# Side-chain changes in a minibinder against a gammaproteobacterial sulfate transporter

A helical surface that mixes exposed hydrocarbon with polar and charged groups poses a double problem. A binder has to cover the nonpolar side chains, and it has to find partners for the polar groups that it takes out of water. The site studied here, on a sulfate transporter from Gammaproteobacteria, was such a surface.

Target sequence, possibly a single domain of the transporter: MSAQVTRGEQGVIALAGQLNFDSAMDVRKQLQQNLADTQGDITLDLSGVEHSNSVGLALILLVARIVSERGDQLRVVSMPAGLESIARVCELDDWLTTLAA

Starting minibinder, 79 residues: MKKELREVLKEVLKKTDDPDVKVEEIKSLAKKISELLDSESKAAKEHVRAIEVLLDNEDGKISKPELKFIKSLAKEGLQ

Predicted complex (target, then binder):
């Protein structure tokens, strides 16, 4: 088990560990549970992410959809360089930048 | 790449360009891809899992960035 979702204060949700084929669906479930337990704008903290790939970008997209559908704002902090590179390949780098501020 | 997997990826591309596409259609295609991937590379399996993350939901909604993401991953898998 190489990835965890934890909840902080003031709308912070933190990801840690390896975001990959094996951890993806567990992390997804934890994110959905933690988002359901929060209200308002969300800060997704990726400082604990050690490795990520296309699974990591998918998880960010999922969180963005959930937060947007409830009418709130998503901010992403400490974006790993690997995720920025994947976003560029998918032509989502501009979209991702709107979240990083 | 197996011929069957290539055909499913082509169908994903077609469906992601369809403005009337239902999430259940893309989810069904992603499941077929997962079943065909037992001998494929780790990177290919991770791309399919990433699509599954977005489509394993009950509300049937998918955002434009999510469609763009799915389309890009399917294109990468074909070539």
């Amino acid at each position: 088990m190489s990835a965890q979702v934890t909840r902080g204060e003031q709308g912070v949700i933190a990801l840690a560990g390896q975001l990959n084929f094996d951890s993806a669906m567990d992390v997804r479930k934890q994110l959905q549970q933690n988002l359901a337990d929060t209200q308002g704008d969300i800060t997704l903290d990726l400082s604990g992410v050690e490795h990520s790939n296309s699974v990591g970008l998918a998880l960010i997209l999922l969180v963005a959809r959930i937060v947007s559908e409830r009418g709130d704002q998503l901010r992403v902090v400490s974006m790993p360089a690997g995720l920025e590179s994947i976003a560029r390949v998918c032509e989502l780098d501009d979209w991702l930048t709107t979240l990083a501020a | 790449m197996k011929k069957e997997l290539r055909e499913v990826l082509k169908e994903v591309l077609k469906k992601t360009d369809d403005p009337d596409v239902k999430v259940e259609e893309i989810k069904s295609l992603a499941k077929k891809i997962s079943e065909l991937l037992d001998s494929e590379s780790k990177a290919a399996k991770e791309h399919v899992r990433a699509i599954e993350v977005l489509l394993d939901n009950e509300d049937g909604k998918i955002s434009k960035p999510e469609l763009k993401f799915i389309k890009s991953l399917a294109k990468e898998g074909l070539q």

All structures and effects on binding described here were inferred by computation, not observed.

In the starting model, binder helix 3 ran past target F21, S54 and R28, helix 4 covered target L61, C90 and L92, and the connecting loop faced target R28 and R65. Each mutant was made from the running best, initially the starting design, and compared with it. Changes always refer to the binder, and were carried forward only where stated.

## The two helices and their connecting loop

L54→V/P65→Y was predicted to be harmless, without being helpful. The shorter valine in helix 3 still met target A58 but no longer reached L61 or L62. The tyrosine in helix 4 added target L92 to proline's contact with W95, so lost and gained nonpolar contact may have cancelled.

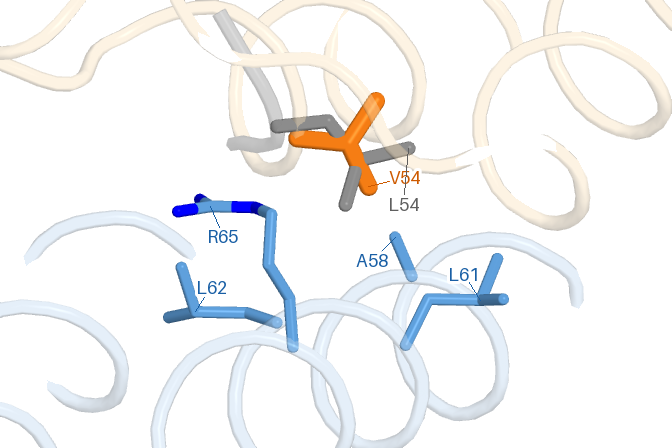
L54→V beside target A58, L61, L62 and R65, with the old side chain gray, the new one orange and target residues blue. Throughout, dashed lines are the polar contacts of just the one model drawn; some don't hold up in repeat predictions, and the text doesn't count them.

With L5→M/N57→D, computed binding stayed about level. Position 5, in helix 1, had no steady target contact in either form, and loop position 57 only grazed the target. Binder D59 lost its salt bridge to target R65 at no evident net cost.

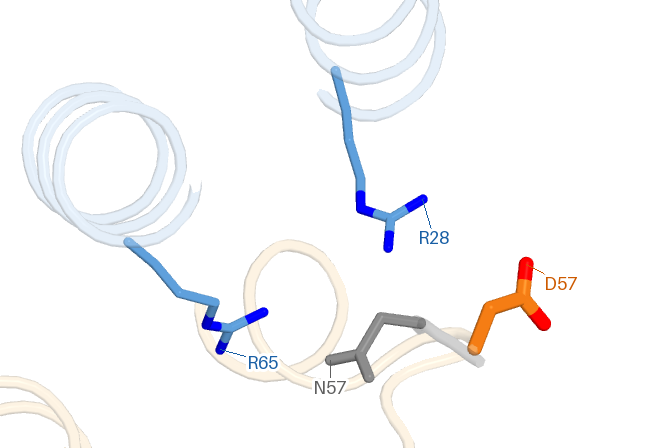
N57→D near target R28 and R65.

The predicted effect of F69→M/S72→G, both in helix 4, was neutral. Methionine kept the ring's contacts with target S54, L57, A58, L61 and L92, although both positions drew away from target C90. Binder L73 picked up target I86 and C90, which may have compensated.

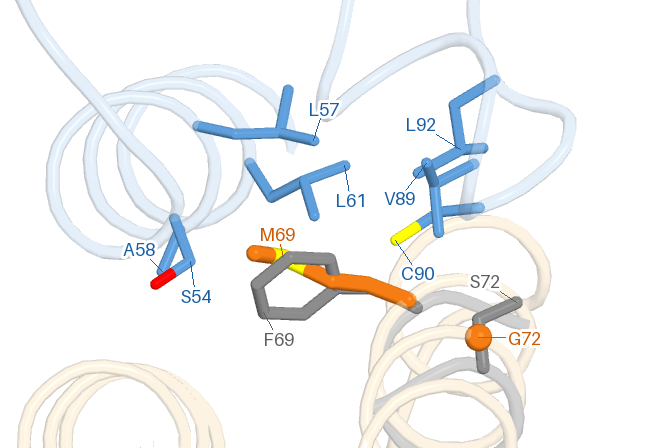
F69→M/S72→G against target S54, L57, A58, L61, C90 and L92.

D56→Y/L73→S was predicted to destabilize the complex. The loop tyrosine kept the backbone hydrogen bond to target R28 and leaned on M25, whereas the serine in helix 4 gave up leucine's contact with target S54. Binder H47 also lost its hydrogen bond to that residue. Poorer coverage there is a plausible cause, but the changes were not separated.

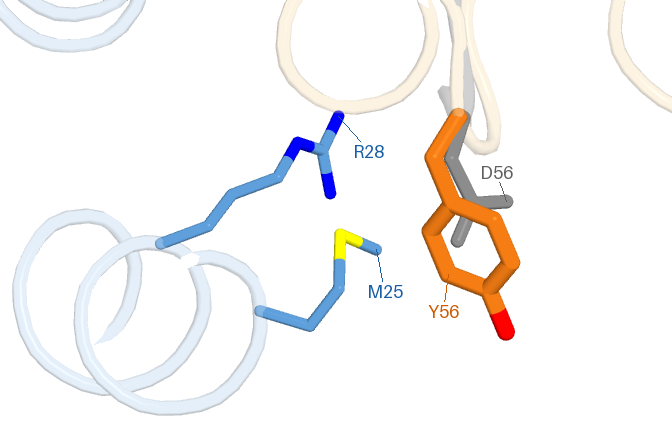
D56→Y with target M25 and R28.

By the model, V53→M/I62→Q was about as likely to bind as the running best. In helix 3, methionine left target A58 and spread over A24, M25, V55 and L59, but lost valine's backbone hydrogen bond to target R28. Loop position 62 still only brushed target R65. Broader contact brought no net gain.

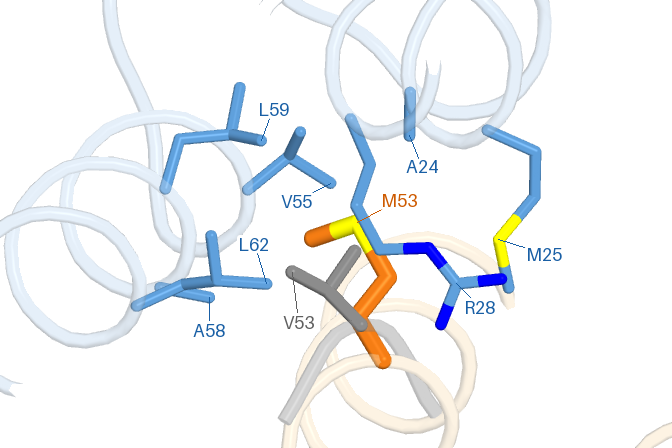
V53→M among target A24, M25, R28, V55, A58 and L59.

## The target's F21 and W95 ends, and the surface between

E46→N/P65→N was predicted neither to stabilize nor to destabilize the complex. In helix 3, N46 kept glutamate's hydrogen bond to target N53 and exchanged packing against target F21 for a hydrogen bond to its backbone. In helix 4, N65 touched target L92 as well as W95.

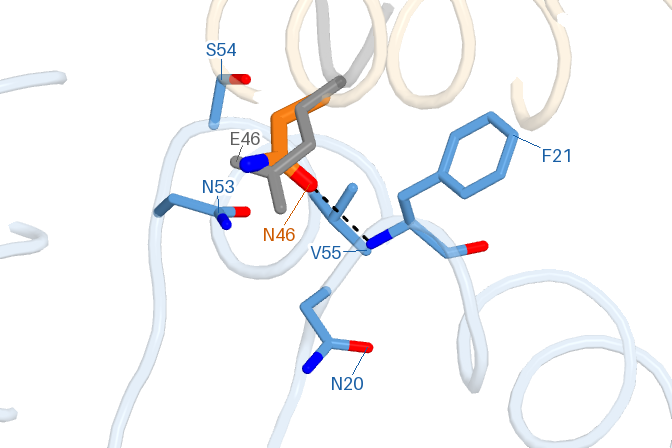
E46→N near target N20, F21, N53, S54 and V55.

E46→L/I62→Q left computed binding essentially unchanged. Leucine could not hydrogen-bond to target N53, and instead rested against target N20, N53 and V55, while Q62 stayed peripheral. The glutamate's hydrogen bond therefore seemed replaceable by close packing.

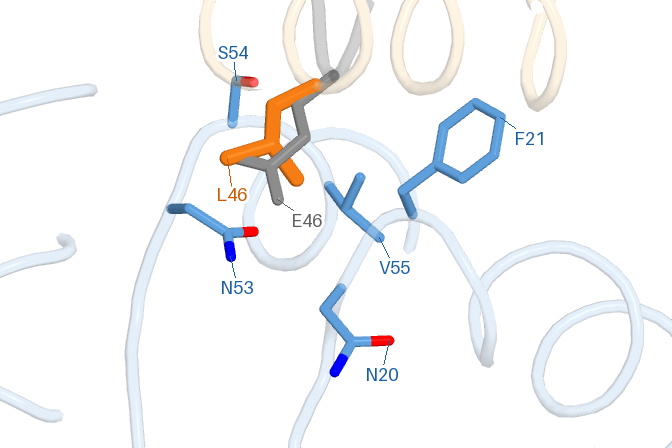
E46→L near target N20, F21, N53, S54 and V55.

For P65→N/E76→Q, the predicted effect was negligible. Asparagine again extended proline's footprint from target W95 to L92. Farther along helix 4, Q76 met target V89, where glutamate had made no lasting contact. Polar amides probably gain little from lying against hydrocarbon.

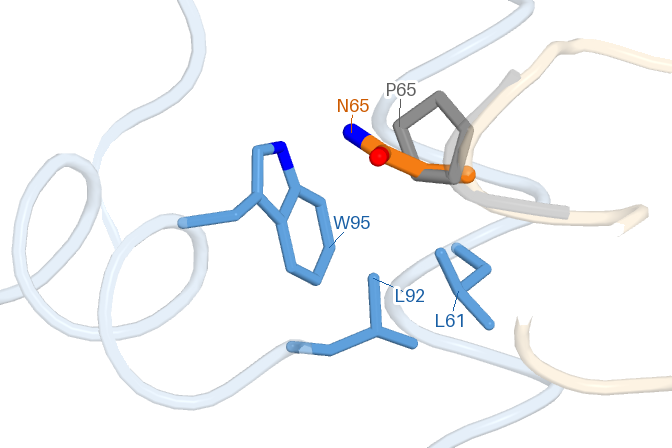
P65→N with target L61, L92 and W95.

R49→E/P65→N was predicted to be harmful. In helix 3, R49 had donated a hydrogen bond to the backbone of target F21 and stretched across F21, A24, M25 and V55. Glutamate, shorter and unable to donate, kept only the packing with target F21 and A24. Since N65 made the same contacts as in the neutral mutants, loss of the arginine was the likelier cause.

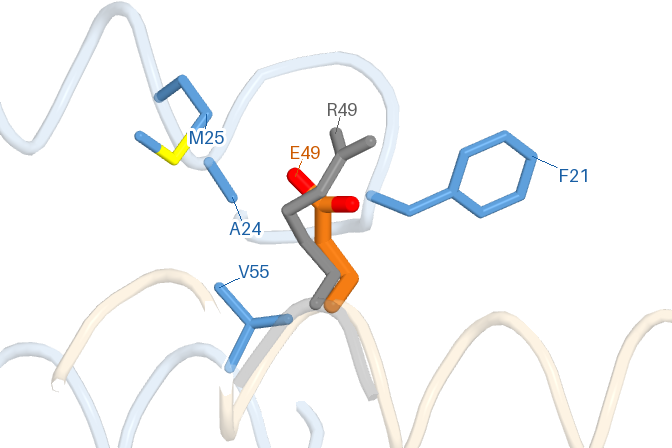
R49→E facing target F21, A24, M25 and V55.

Computed binding went down with A50→E/K68→E. In helix 3, E50 gained a hydrogen bond to target S54, but put a large, charged group where alanine had fitted against target S54 and V55. In helix 4, E68 lost lysine's hydrogen bond to the backbone of target E91 and brought a like charge near it. Crowding, repulsion or both could have been responsible.

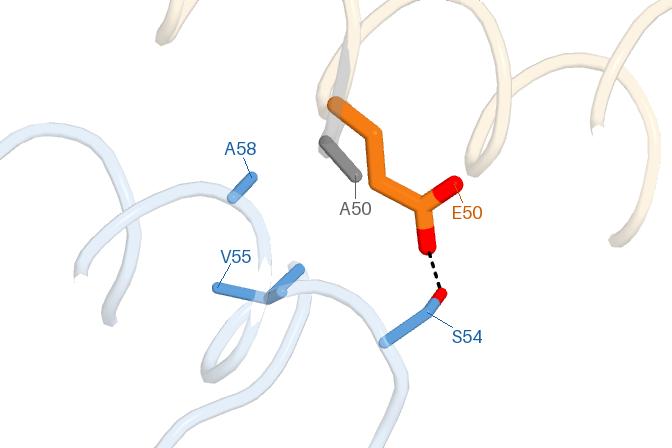
A50→E against target S54, V55 and A58.

S63→D/F69→Y had little predicted effect. Tyrosine preserved phenylalanine's contacts, reached target I86 and hydrogen-bonded to the backbone of target S54, while the loop aspartate settled against target R65. Binder H47 and L73 both lost hold of target S54, perhaps offsetting these gains.

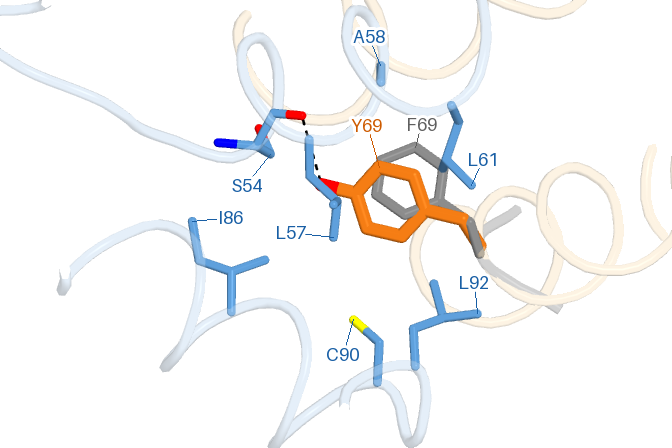
F69→Y among target S54, L57, A58, L61, I86, C90 and L92.

## Helix 3 and the loop facing the target's arginines

D59→E/P65→N was predicted to stabilize the complex and became the running best. Loop position 59 lost its salt bridge to target R65 but also escaped the like charge of target E69. Binder E58 now paired with target R28 and lay against R65, and binder N65 again met target L92 and W95. Because P65→N had brought no gain in earlier pairings, the rearranged loop contacts were the more plausible explanation, though D59→E was never tested alone.

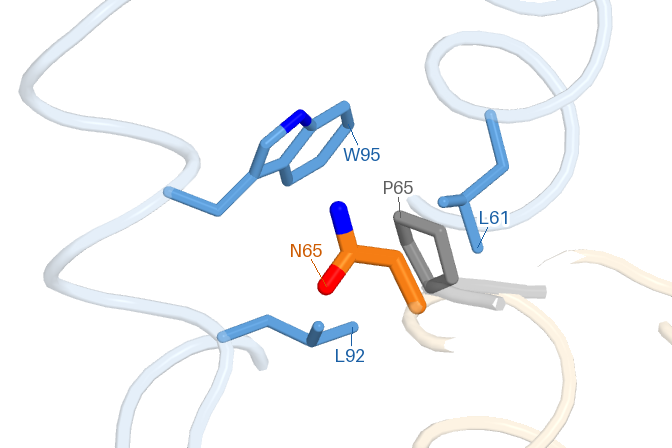
P65→N beside target L61, L92 and W95.

The predicted effect of E52→G/V53→L was negative. Leucine kept valine's backbone hydrogen bond to target R28 but shifted its packing from target A58 to R28, and binder E58 lost its contacts with both arginines. Position 52 hardly met the target before or after, so any cost of glycine may have come from its tendency to loosen a helix.

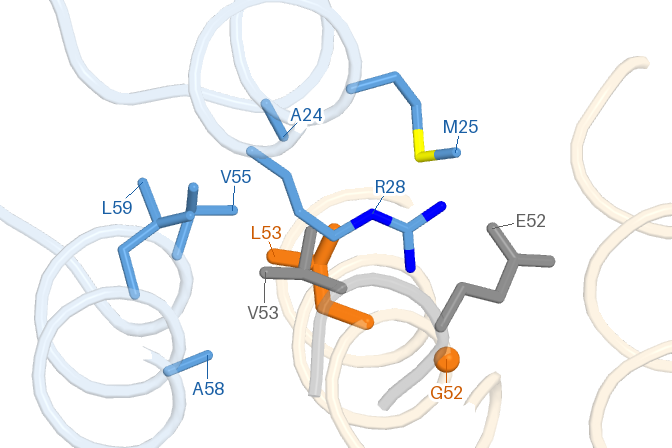
E52→G/V53→L near target A24, M25, R28, A58 and L59.

A50→S/D56→K was more likely to bind, by the model, and both changes were carried forward. Where alanine had offered only packing, serine hydrogen-bonded to target S54 and to the backbone of S54 and V55. Its small hydroxyl plausibly suited a spot too tight for the earlier glutamate. In the loop, K56 gave up aspartate's salt bridge to target R28 but kept the backbone hydrogen bond and lay alongside the arginine. The share of each change remained unresolved.

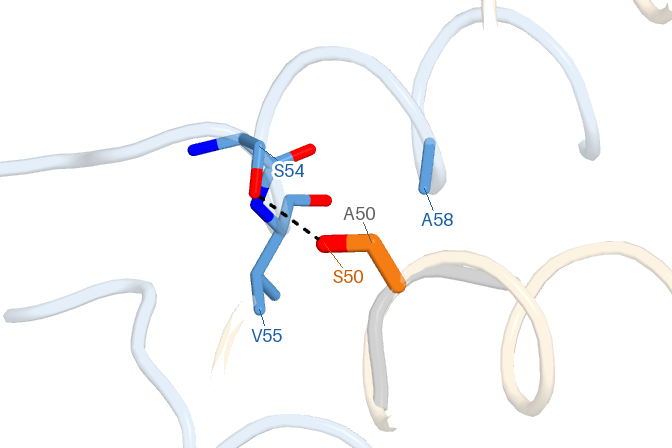
A50→S against target S54, V55 and A58.

With E46→N/R49→Y, the design was less likely to bind, by the model. Tyrosine covered target F21, A24 and M25 as arginine had, but lacked its hydrogen bond to the F21 backbone. N46 lost glutamate's bonds to that backbone and to target N53. As E46→N had been tolerated alongside R49, suspicion fell mainly on the tyrosine.

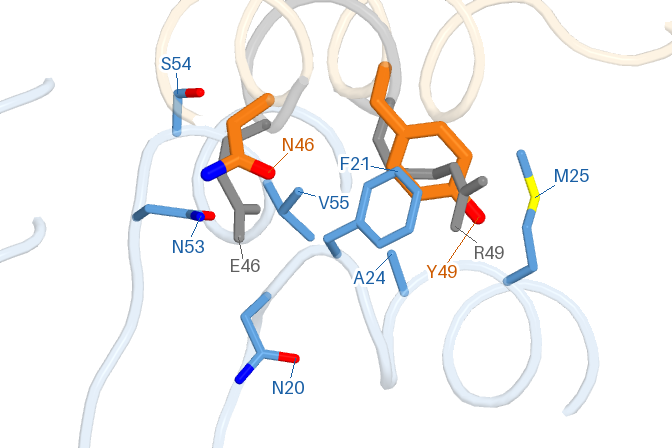
E46→N/R49→Y around target F21, A24, M25, N53 and S54.

Computed binding went up with E58→S/I62→L, which became the running best. In the loop, E58 had by now formed a salt bridge with target R65, at the price of lying near target E69. Neutral serine held target R65 through a hydrogen bond, presumably without that repulsion. Position 62 had no steady target contact as either residue, so any contribution from it was probably indirect.

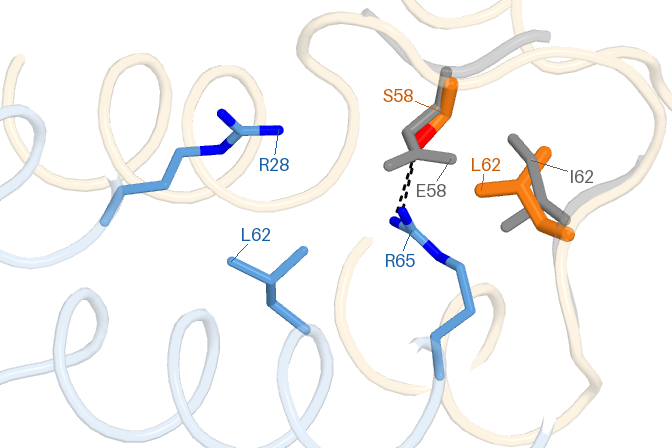
E58→S/I62→L with target R28, L62 and R65.

## The helical faces over target C90, A24 and M25

I51→V/S72→A was predicted to be helpful and was kept. Position 51, in helix 3, stayed clear of the interface, and A72 touched target C90 just as serine had, so the contacts did not explain the result. Alanine's greater helix propensity and nonpolar character are possible reasons.

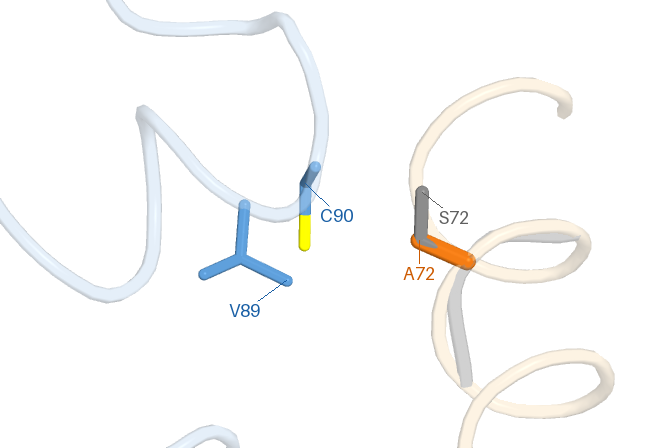
S72→A beside target V89 and C90.

For L36→D/V53→I, the predicted effect was negative. Isoleucine retained all of valine's contacts and added target A58, while position 36, in helix 2, made no lasting target contact. The interface thus offered no clear reason. Replacing a leucine with a charged residue that forms helices poorly may have weakened the binder's own fold.

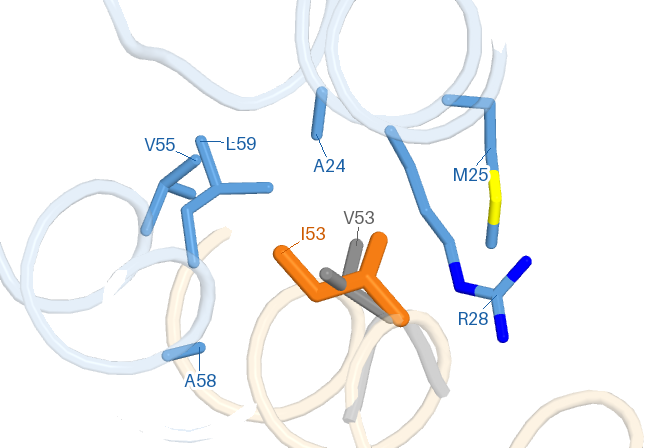
V53→I among target A24, M25, R28, A58 and L59.

R49→Y/S58→P was predicted to destabilize the complex. Tyrosine again kept the packing but not the hydrogen bond to the backbone of target F21, and binder E46 and S50 lost bonds to the target backbone too. Proline touched target R65 without replacing serine's hydrogen bond. New bonds from binder N57 to target R28 and Q32 apparently did not make up the difference.

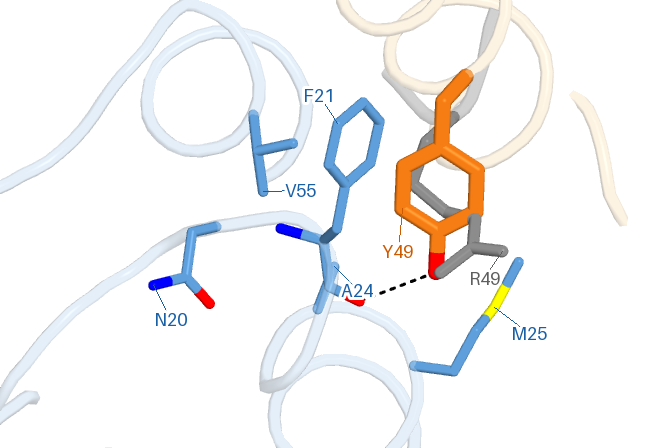
R49→Y facing target N20, F21, A24, M25 and V55.

## The whole interface

The overall best design carried A50→S/I51→V/D56→K/E58→S/D59→E/I62→L/P65→N/S72→A. By the model, it was far more likely to bind than the starting design, and its interface was predicted with confidence.

Final sequence: MKKELREVLKEVLKKTDDPDVKVEEIKSLAKKISELLDSESKAAKEHVRSVEVLLKNSEGKLSKNELKFIKALAKEGLQ

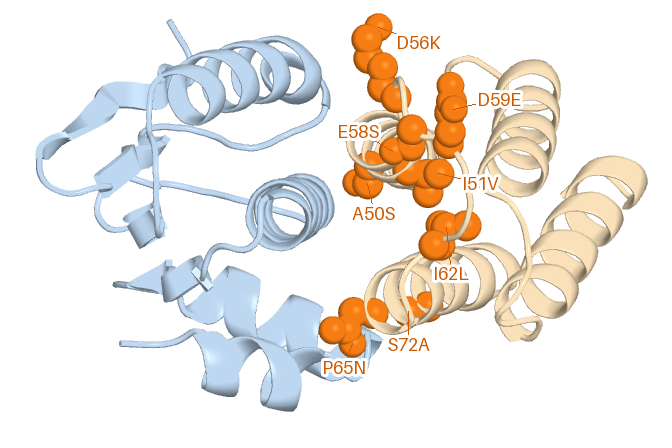
The final complex, with the target pale blue, the binder pale orange and the side chains that differ from the start as orange spheres.

On helix 3, the predictions favored side chains that both pack and hydrogen-bond to the target backbone: arginine at 49 for target F21, and a small serine at 50 for target S54 and V55. Valine sufficed at 53, where no mutant with a larger side chain improved on it. In the loop, they favored a backbone hydrogen bond from 56 to target R28 and a neutral partner at 58 for target R65.

On helix 4, the predictions favored a large hydrophobic residue at 69 over target L57, A58 and L61, with phenylalanine, methionine and tyrosine all tolerated. It was accompanied by lysine at 68 near target E91, alanine at 72 against target C90, and asparagine at the permissive position 65.

The features to avoid, each inferred from paired changes, were replacement of R49, a bulky charged residue at 50, acidic side chains near target E69 or E91, glycine within helix 3, and polar replacements for binder L36 or L73.